# Substitutions in a minibinder against glutathione peroxidase

The target is glutathione peroxidase from Rhabditomorpha, or possibly one domain of it: MGGKVGKESNNDDDAMSAHKTIYDFTVKDADGKEVSLSKYKGQVVIVVNVASKCGFTNNHYTELKKLQDKYYDQGLRIAAFPCNQFGGQEPSCEVDIMKFVKETFDYEPDLYAKIDVNGANADPFWTFLKTERGGTLIDAIKWNFTKFLVSRKGHVMKRFAPTTSPMSMTADIEALLEESP

The starting design is a 92-residue minibinder: QSEDDELAEAEMQYVLAMMAQMAEEVKAEVLAESPSREEADQEFYAEMQDLADEALEDYRELGIFSDEQLEELRSRIDEIIEDGREEIRQAQ

Predicted complex (target, then binder):
Amino acid sequence: MGGKVGKESNNDDDAMSAHKTIYDFTVKDADGKEVSLSKYKGQVVIVVNVASKCGFTNNHYTELKKLQDKYYDQGLRIAAFPCNQFGGQEPSCEVDIMKFVKETFDYEPDLYAKIDVNGANADPFWTFLKTERGGTLIDAIKWNFTKFLVSRKGHVMKRFAPTTSPMSMTADIEALLEESP
Amino acid sequence: QSEDDELAEAEMQYVLAMMAQMAEEVKAEVLAESPSREEADQEFYAEMQDLADEALEDYRELGIFSDEQLEELRSRIDEIIEDGREEIRQAQ
């Protein structure tokens, strides 16, 4: 059931006939440097919006670390995007966020710059994710720790609610890891 | 078989704990941001129902729970939501 193409505010009309993947997007890493998401070609990626002061934080980072430890050598990567839009629970700058995650969880996901995921200033990559895999009633991101699972070819395969455990995603992750790059 | 039942029960306990935590987070937000207890109650209910629907759809697709277990999960989430609504209404 392919064929749905997300459009962004940048007037990319030439993309109307093409299927986009995450590889068509550039984001900023935690140091403010531009990074093409094509760096993930051939890898399965969990994309997640994160917050340091959420009740979900400890459980999610603990389980995301477990998934990374188990599957990293098989090609799993985790792209974490800090977001302050839910309860104001990510107020710190990216340097302090990186330090918090490293020191508290002994964990180093691919941490990107803080972004908005909803509203007029939403990051174009997150608008794309929502268009590819919307929620049950509305496409908006509903809270911290919404997860998207991306195939080795850059296609957004599934969206998981904040309350859905990262470890419950294991079967879907393994199925995607078994696909050829 | 009993291994699958143990896994489903553990995941049920996890999801309910996370929904209870979500209810606390959303309650704090609506009480801080809404102009009245009545509006806080309505916003809490709407947001929690939307989150519950999304979680249930996830677990339906994951196949971890039977239909009976999914009905149990919905029922227990509804209890969490109603408890939170009562707390919001009684905070005044």

The site consists largely of loops, and two binder helices lie against it. Helix 1 meets the target's aromatic Phe56 and Trp143, along with Thr163 and Ser165. Helix 2 faces the target's positively charged Lys142 and Arg159 and the stretch from Phe160 to Ser168.

All structures and outcomes here are inferred from computational predictions rather than measured. Each mutant is made from, and compared with, the template, meaning the best design so far.

## Tyr59→Lys

Tyr59, on binder helix 2, rests against target Thr164 and hydrogen-bonds to the backbone of Ser165. Is Tyr59→Lys predicted to give a better, worse or equivalent binder?

A worse one, so the starting design remains the template. The mutant cannot be placed reliably on the target, leaving its contacts unknown. A flexible, charged chain may be a poor replacement for the ring and its hydroxyl.

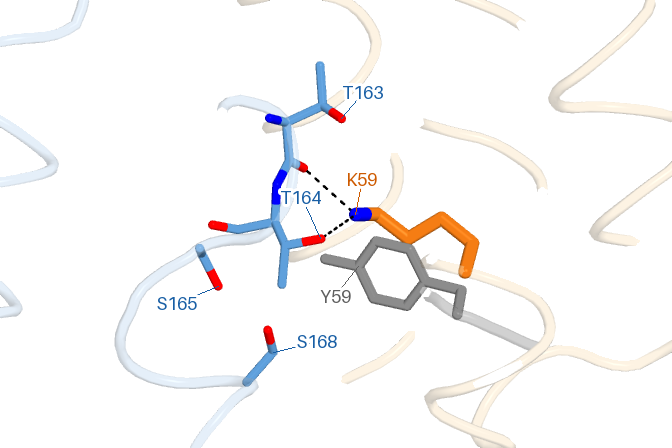
Tyr59→Lys, with the old side chain gray, the new one orange, and target Thr163, Thr164, Ser165 and Ser168 blue. Here and below, any dashes link polar atoms that lie close in one sampled model; the text counts only contacts that most of the models share.

## Leu62→Asn

Leu62, on binder helix 2, lies against target Ser168. Would dropping Leu62→Asn from a test panel mean missing a better predicted binder?

Yes: modelled binding improves, and this mutant becomes the template. Asn62 only grazes target Ser168, which binder Tyr59 now contacts, while binder Met22 loses target Pro162. This polar edge of the site may suit a neutral amide better than a hydrocarbon.

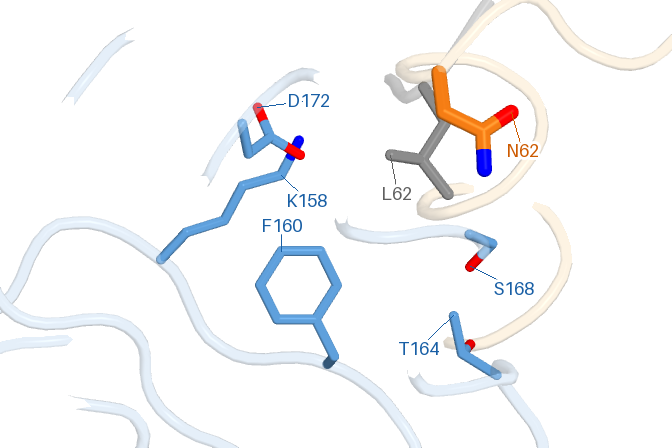
Leu62→Asn beside target Phe160, Ser168 and Asp172.

## Glu54→Tyr and Tyr59→Asn

On binder helix 2, Glu54 forms salt bridges with target Lys142 and Arg159 and touches Ala161, while Tyr59 meets target Thr164, Ser165 and Ser168. Can we order Glu54→Tyr with Tyr59→Asn without expecting to lose binding?

No, predicted binding drops sharply, and the template stays. Tyr54 touches target Ile138, Lys142 and Ala161 and hydrogen-bonds to Arg159, but has no charge to pair. Asn59 scarcely reaches the target. The lost salt bridges, the lost ring at 59, or both could be responsible.

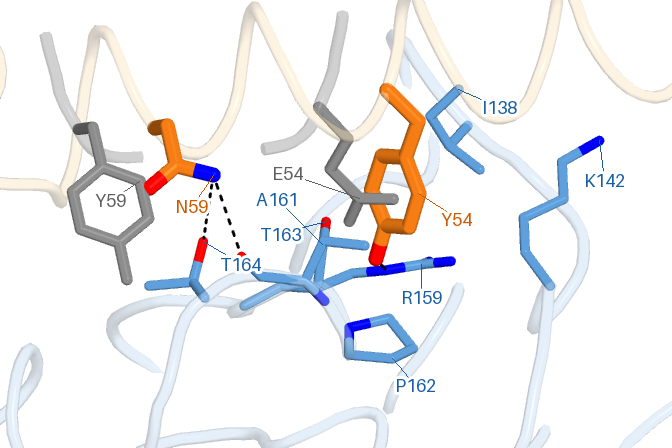
Glu54→Tyr and Tyr59→Asn with target Ile138, Lys142, Arg159 and Thr164.

## Asn62→Asp

Binder Asn62 makes only glancing contact with target Ser168. If we swap in Asn62→Asp, does the modelled hold change?

Yes, it becomes far weaker, and Asn62 is retained. Aspartate sits just as lightly on target Ser168, and binder Ile64 loses its contact there. Since the two side chains are similar in shape, charge is the likely problem, perhaps through repulsion from nearby target Asp172.

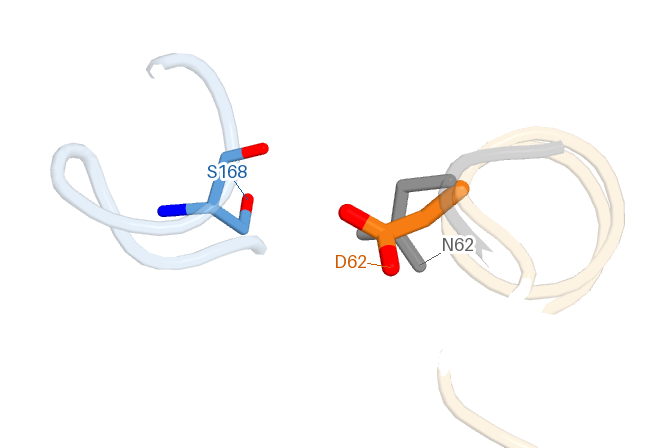
Asn62→Asp next to target Ser168.

## Tyr14→Phe and Asp58→His

Tyr14, on binder helix 1, touches target Asn59 and Ser165. Asp58, on helix 2, lies against target Phe160 and hydrogen-bonds to Thr164 and the Ala161 backbone. How does Tyr14→Phe with Asp58→His fare in prediction: better, worse or equivalent?

Far worse, leaving the template unchanged. Phe14 keeps the same partners, whereas His58 trades the aspartate's hydrogen bonds for new ones to target Ser168. Binder Glu11 also ends up near the like-charged target Glu63. The lost bonds are a plausible cause, though neither substitution is tested alone.

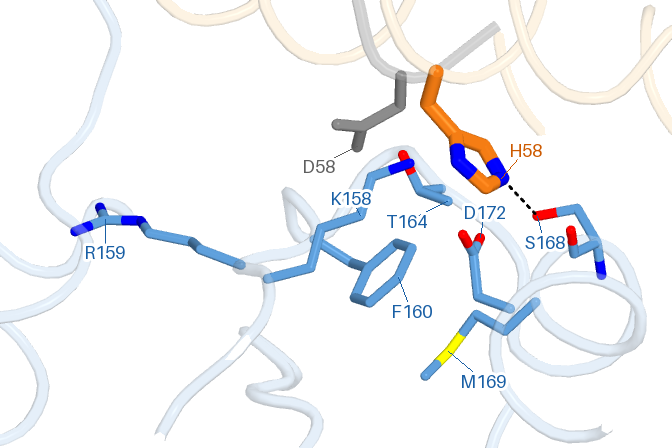
Asp58→His among target Phe160, Thr164 and Ser168.

## Glu54→Trp

Binder Glu54 pairs with target Lys142 and Arg159. Suppose we leave out Glu54→Trp: do we overlook a better predicted binder?

No, computed binding declines steeply, so the mutant is set aside. Trp54 spreads over target Lys142 and Arg159 through Pro162, hydrogen-bonding to the Arg159 backbone. That broad contact apparently cannot replace the salt bridges, even with binder Glu47 now pairing with target Lys142.

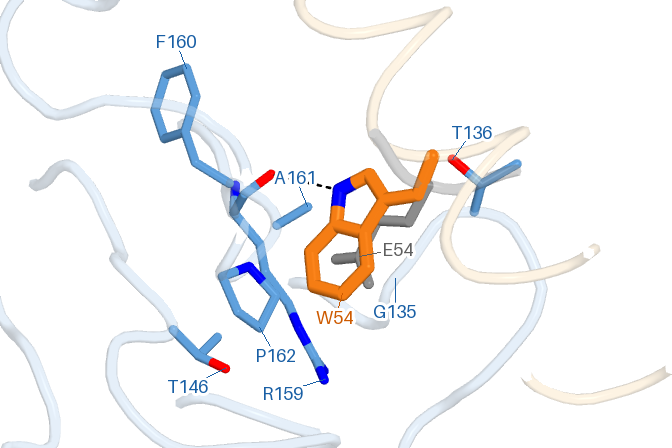
Glu54→Trp against target Arg159, Phe160, Ala161 and Pro162.

## Glu47→Trp

Glu47, on binder helix 2, has no consistent contact with the target. Is Glu47→Trp safe to order, as far as predicted binding goes?

Yes, binding is expected to improve, and this becomes the template. Trp47 hydrogen-bonds to the backbone of target Lys142 and leans on Trp143. Binder Met22 regains target Pro162, while binder Glu54 loses target Ala161. The large ring probably helps by reaching new surface without sacrificing a steady interaction at its own position.

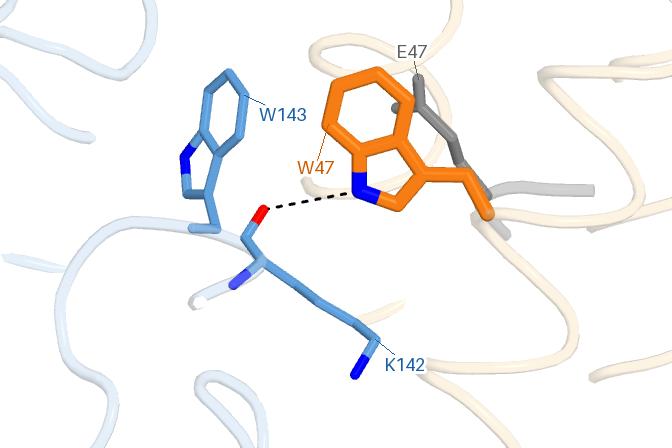
Glu47→Trp near target Lys142 and Trp143.

## Tyr14→Phe and Met22→Ile

On binder helix 1, Tyr14 touches target Asn59 and Ser165, and Met22 touches target Phe56, Trp143, Pro162 and Thr163. With Tyr14→Phe and Met22→Ile, does the modelled binder hold on any differently?

Yes, it is predicted to hold better, and both substitutions enter the template. Ile22 keeps only target Trp143, but Phe14 adds target Phe56 and His60. Binder Ala17 gains target Phe56, and binder Met18 gains target His60 and Pro162, although binder Gln21 and Trp47 lose target Gly55 and Trp143, respectively. Helix 1 may settle more snugly, but the credit belongs to the pair.

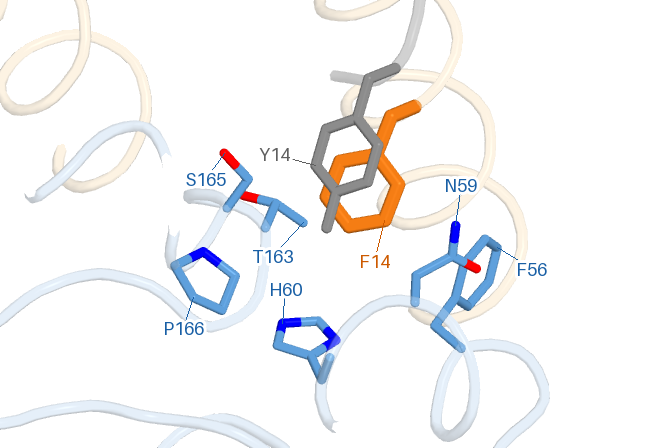
Tyr14→Phe among target Phe56, Asn59, His60 and Ser165.

## Met19→Ile

Met19, on binder helix 1, sits against target Thr163. Does Met19→Ile make the predicted binder better, worse or equivalent?

About equivalent, so the template keeps Met19. Isoleucine makes the same contact, suggesting that either hydrophobic shape serves here.

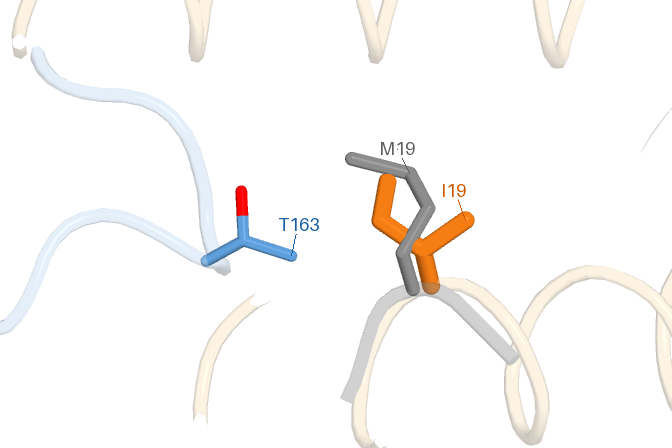
Met19→Ile beside target Thr163.

## Leu51→Val and Glu54→Asp

On binder helix 2, Leu51 touches target Pro162, while Glu54 touches target Gly135 and bridges Lys142 and Arg159. Would skipping Leu51→Val with Glu54→Asp cost us a better predicted binder?

No, modelled binding is much weaker, and neither is kept. Val51 merely brushes the target. Asp54 still pairs with target Lys142 and hydrogen-bonds to Thr136, but loses Arg159. Both side chains are shorter, so inadequate reach at either position could explain the decline.

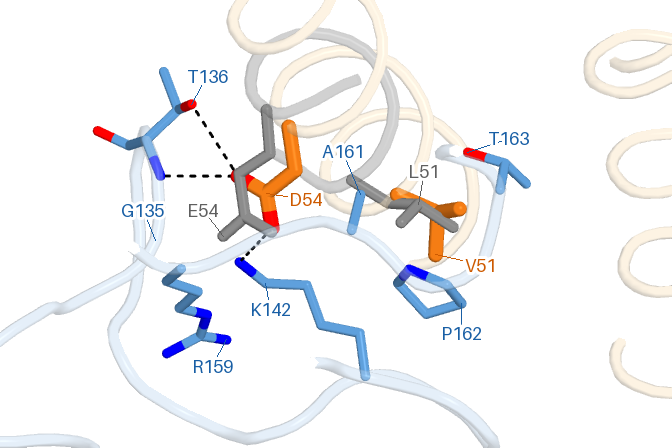
Leu51→Val and Glu54→Asp with target Thr136, Lys142, Arg159 and Pro162.

## Asp50→Glu and Glu54→Thr

Asp50, on binder helix 2, hydrogen-bonds to the target backbone from Thr136 to Ile138 and to the Thr136 side chain, and pairs with Lys142. Binder Glu54 bridges target Lys142 and Arg159. Can Asp50→Glu with Glu54→Thr be ordered with no expected loss of binding?

No, a large drop is predicted, and the template stands. Glu50 retains backbone bonds to target Thr136 and Leu137, and Thr54 touches only target Ala161. Neither forms a salt bridge. Lost charge pairing and a poorer fit to the loop may both contribute.

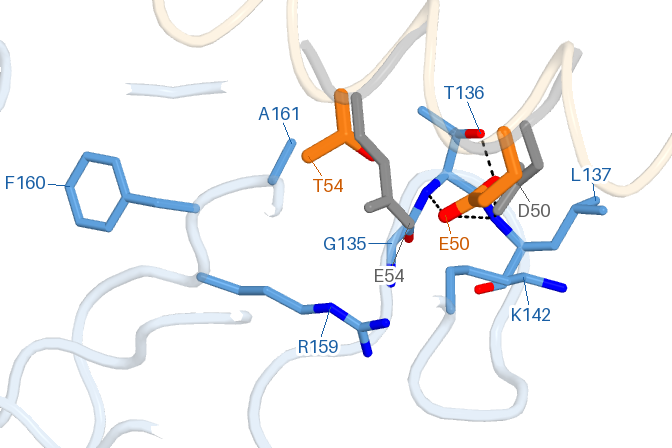
Asp50→Glu and Glu54→Thr with target Thr136, Leu137, Lys142 and Ala161.

## Val15→Ala

Val15, on binder helix 1, just skims target Thr163. Does swapping in Val15→Ala alter the computed hold?

Yes, it weakens greatly, so Val15 stays. Alanine skims the same residue. Elsewhere, helix 1 gains some contacts, while binder Trp47 loses target Ile138 and Ala140, and binder Asp50 loses its bond to the target Thr136 backbone. The binder may shift, but the local contacts do not explain so large an effect.

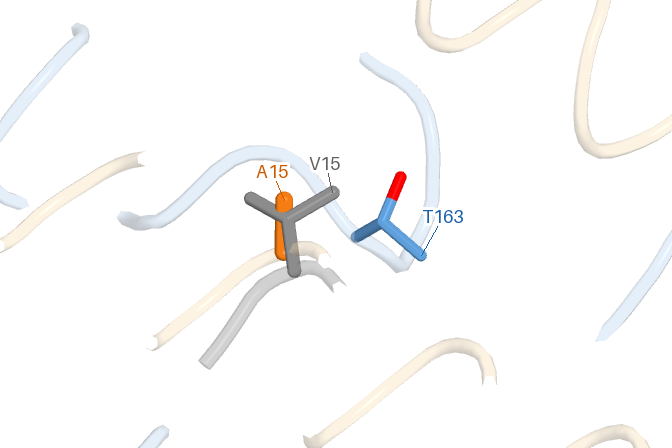
Val15→Ala near target Thr163.

## Met19→Phe and Glu54→Phe

Binder Met19 contacts target Thr163, and binder Glu54 engages target Gly135, Lys142 and Arg159. Should we expect Met19→Phe with Glu54→Phe to be better, worse or equivalent?

Far worse, by prediction, and neither is carried forward. Phe19 still meets target Thr163, while Phe54 lies along target Arg159 to Ala161 without salt bridges. Binder Phe14 and Ala17 lose target Phe56. The missing charge fits the earlier results at 54, though bulk at 19 could also matter.

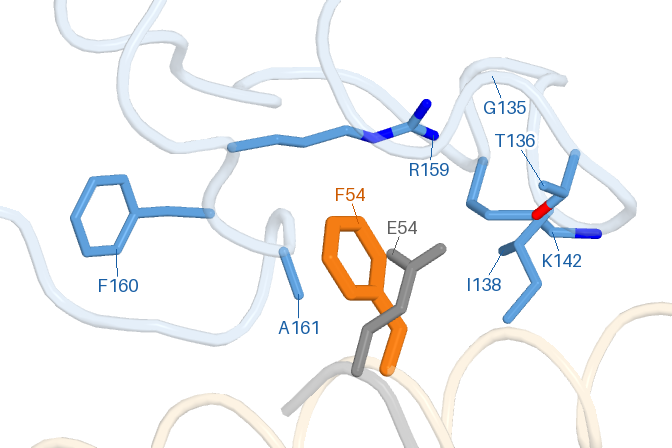
Glu54→Phe alongside target Arg159, Phe160 and Ala161.

## Ala55→Thr and Glu57→Arg

On binder helix 2, Ala55 lightly touches target Ala161, Thr163 and Thr164, and Glu57 has no lasting target contact. If Ala55→Thr with Glu57→Arg comes off the panel, do we miss a better predicted binder?

Yes, computed binding improves, and the mutant becomes the template. Thr55 hydrogen-bonds to target Thr163, and Arg57 to the backbone of target Arg159, although binder Trp47 loses target Ile138. New bonds from little-used positions probably account for the gain, but their separate shares are unknown.

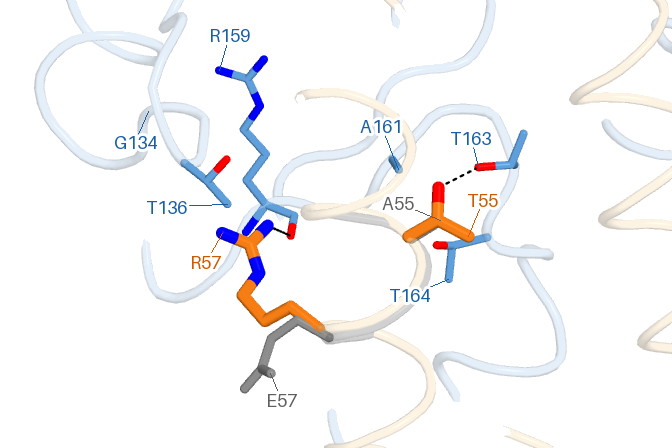
Ala55→Thr and Glu57→Arg with target Arg159, Ala161 and Thr163.

## Glu54→Lys

Binder Glu54 still touches target Gly135 and pairs with Lys142 and Arg159. Can we order Glu54→Lys and expect to keep binding?

No, predicted binding falls a long way, and the template is kept. No dependable bound arrangement emerges, so new contacts cannot be described. The reversal presumably turns attraction to the target's positive charges into repulsion.

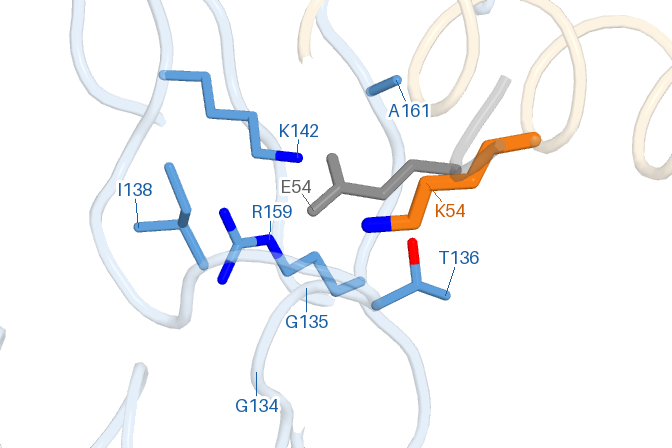
Glu54→Lys with target Gly135, Lys142 and Arg159.

## The best design and what the target wants

The best design is the template formed by Ala55→Thr and Glu57→Arg, which also carries Tyr14→Phe, Met22→Ile, Glu47→Trp and Leu62→Asn. Its interface is modelled with confidence, and it is predicted to bind far better than the start.

Its sequence is: QSEDDELAEAEMQFVLAMMAQIAEEVKAEVLAESPSREEADQEFYAWMQDLADETLRDYRENGIFSDEQLEELRSRIDEIIEDGREEIRQAQ

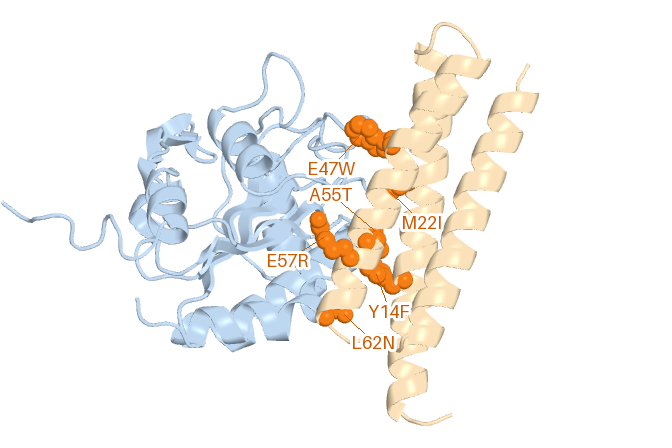
The final complex, with the target pale blue, the binder pale orange and the side chains that differ from the start as orange spheres.

On binder helix 1, the predictions favor a hydrophobic face, with Phe14 and Met18 against target Phe56 and His60, and Ile22 against target Trp143. Binder position 19 accepts methionine or isoleucine, but Val15 should not shrink to alanine, however slight its contact looks.

On helix 2, they favor well-placed acids: Asp50 at the target's Thr136–Ile138 loop, Asp58 at target Ala161 and Thr164, and most clearly Glu54, which reaches both target Lys142 and Arg159. The evidence for Asp50 and Asp58 comes only from paired substitutions. Around these acids, the favored binder has aromatic Trp47 and Tyr59, the hydrogen-bonding pair Thr55 and Arg57, and a neutral amide at 62.

The predictions argue against lysine at binder position 59, aspartate at 62, and giving up glutamate at 54, where every mutant with an aromatic, shorter or positive side chain fares far worse.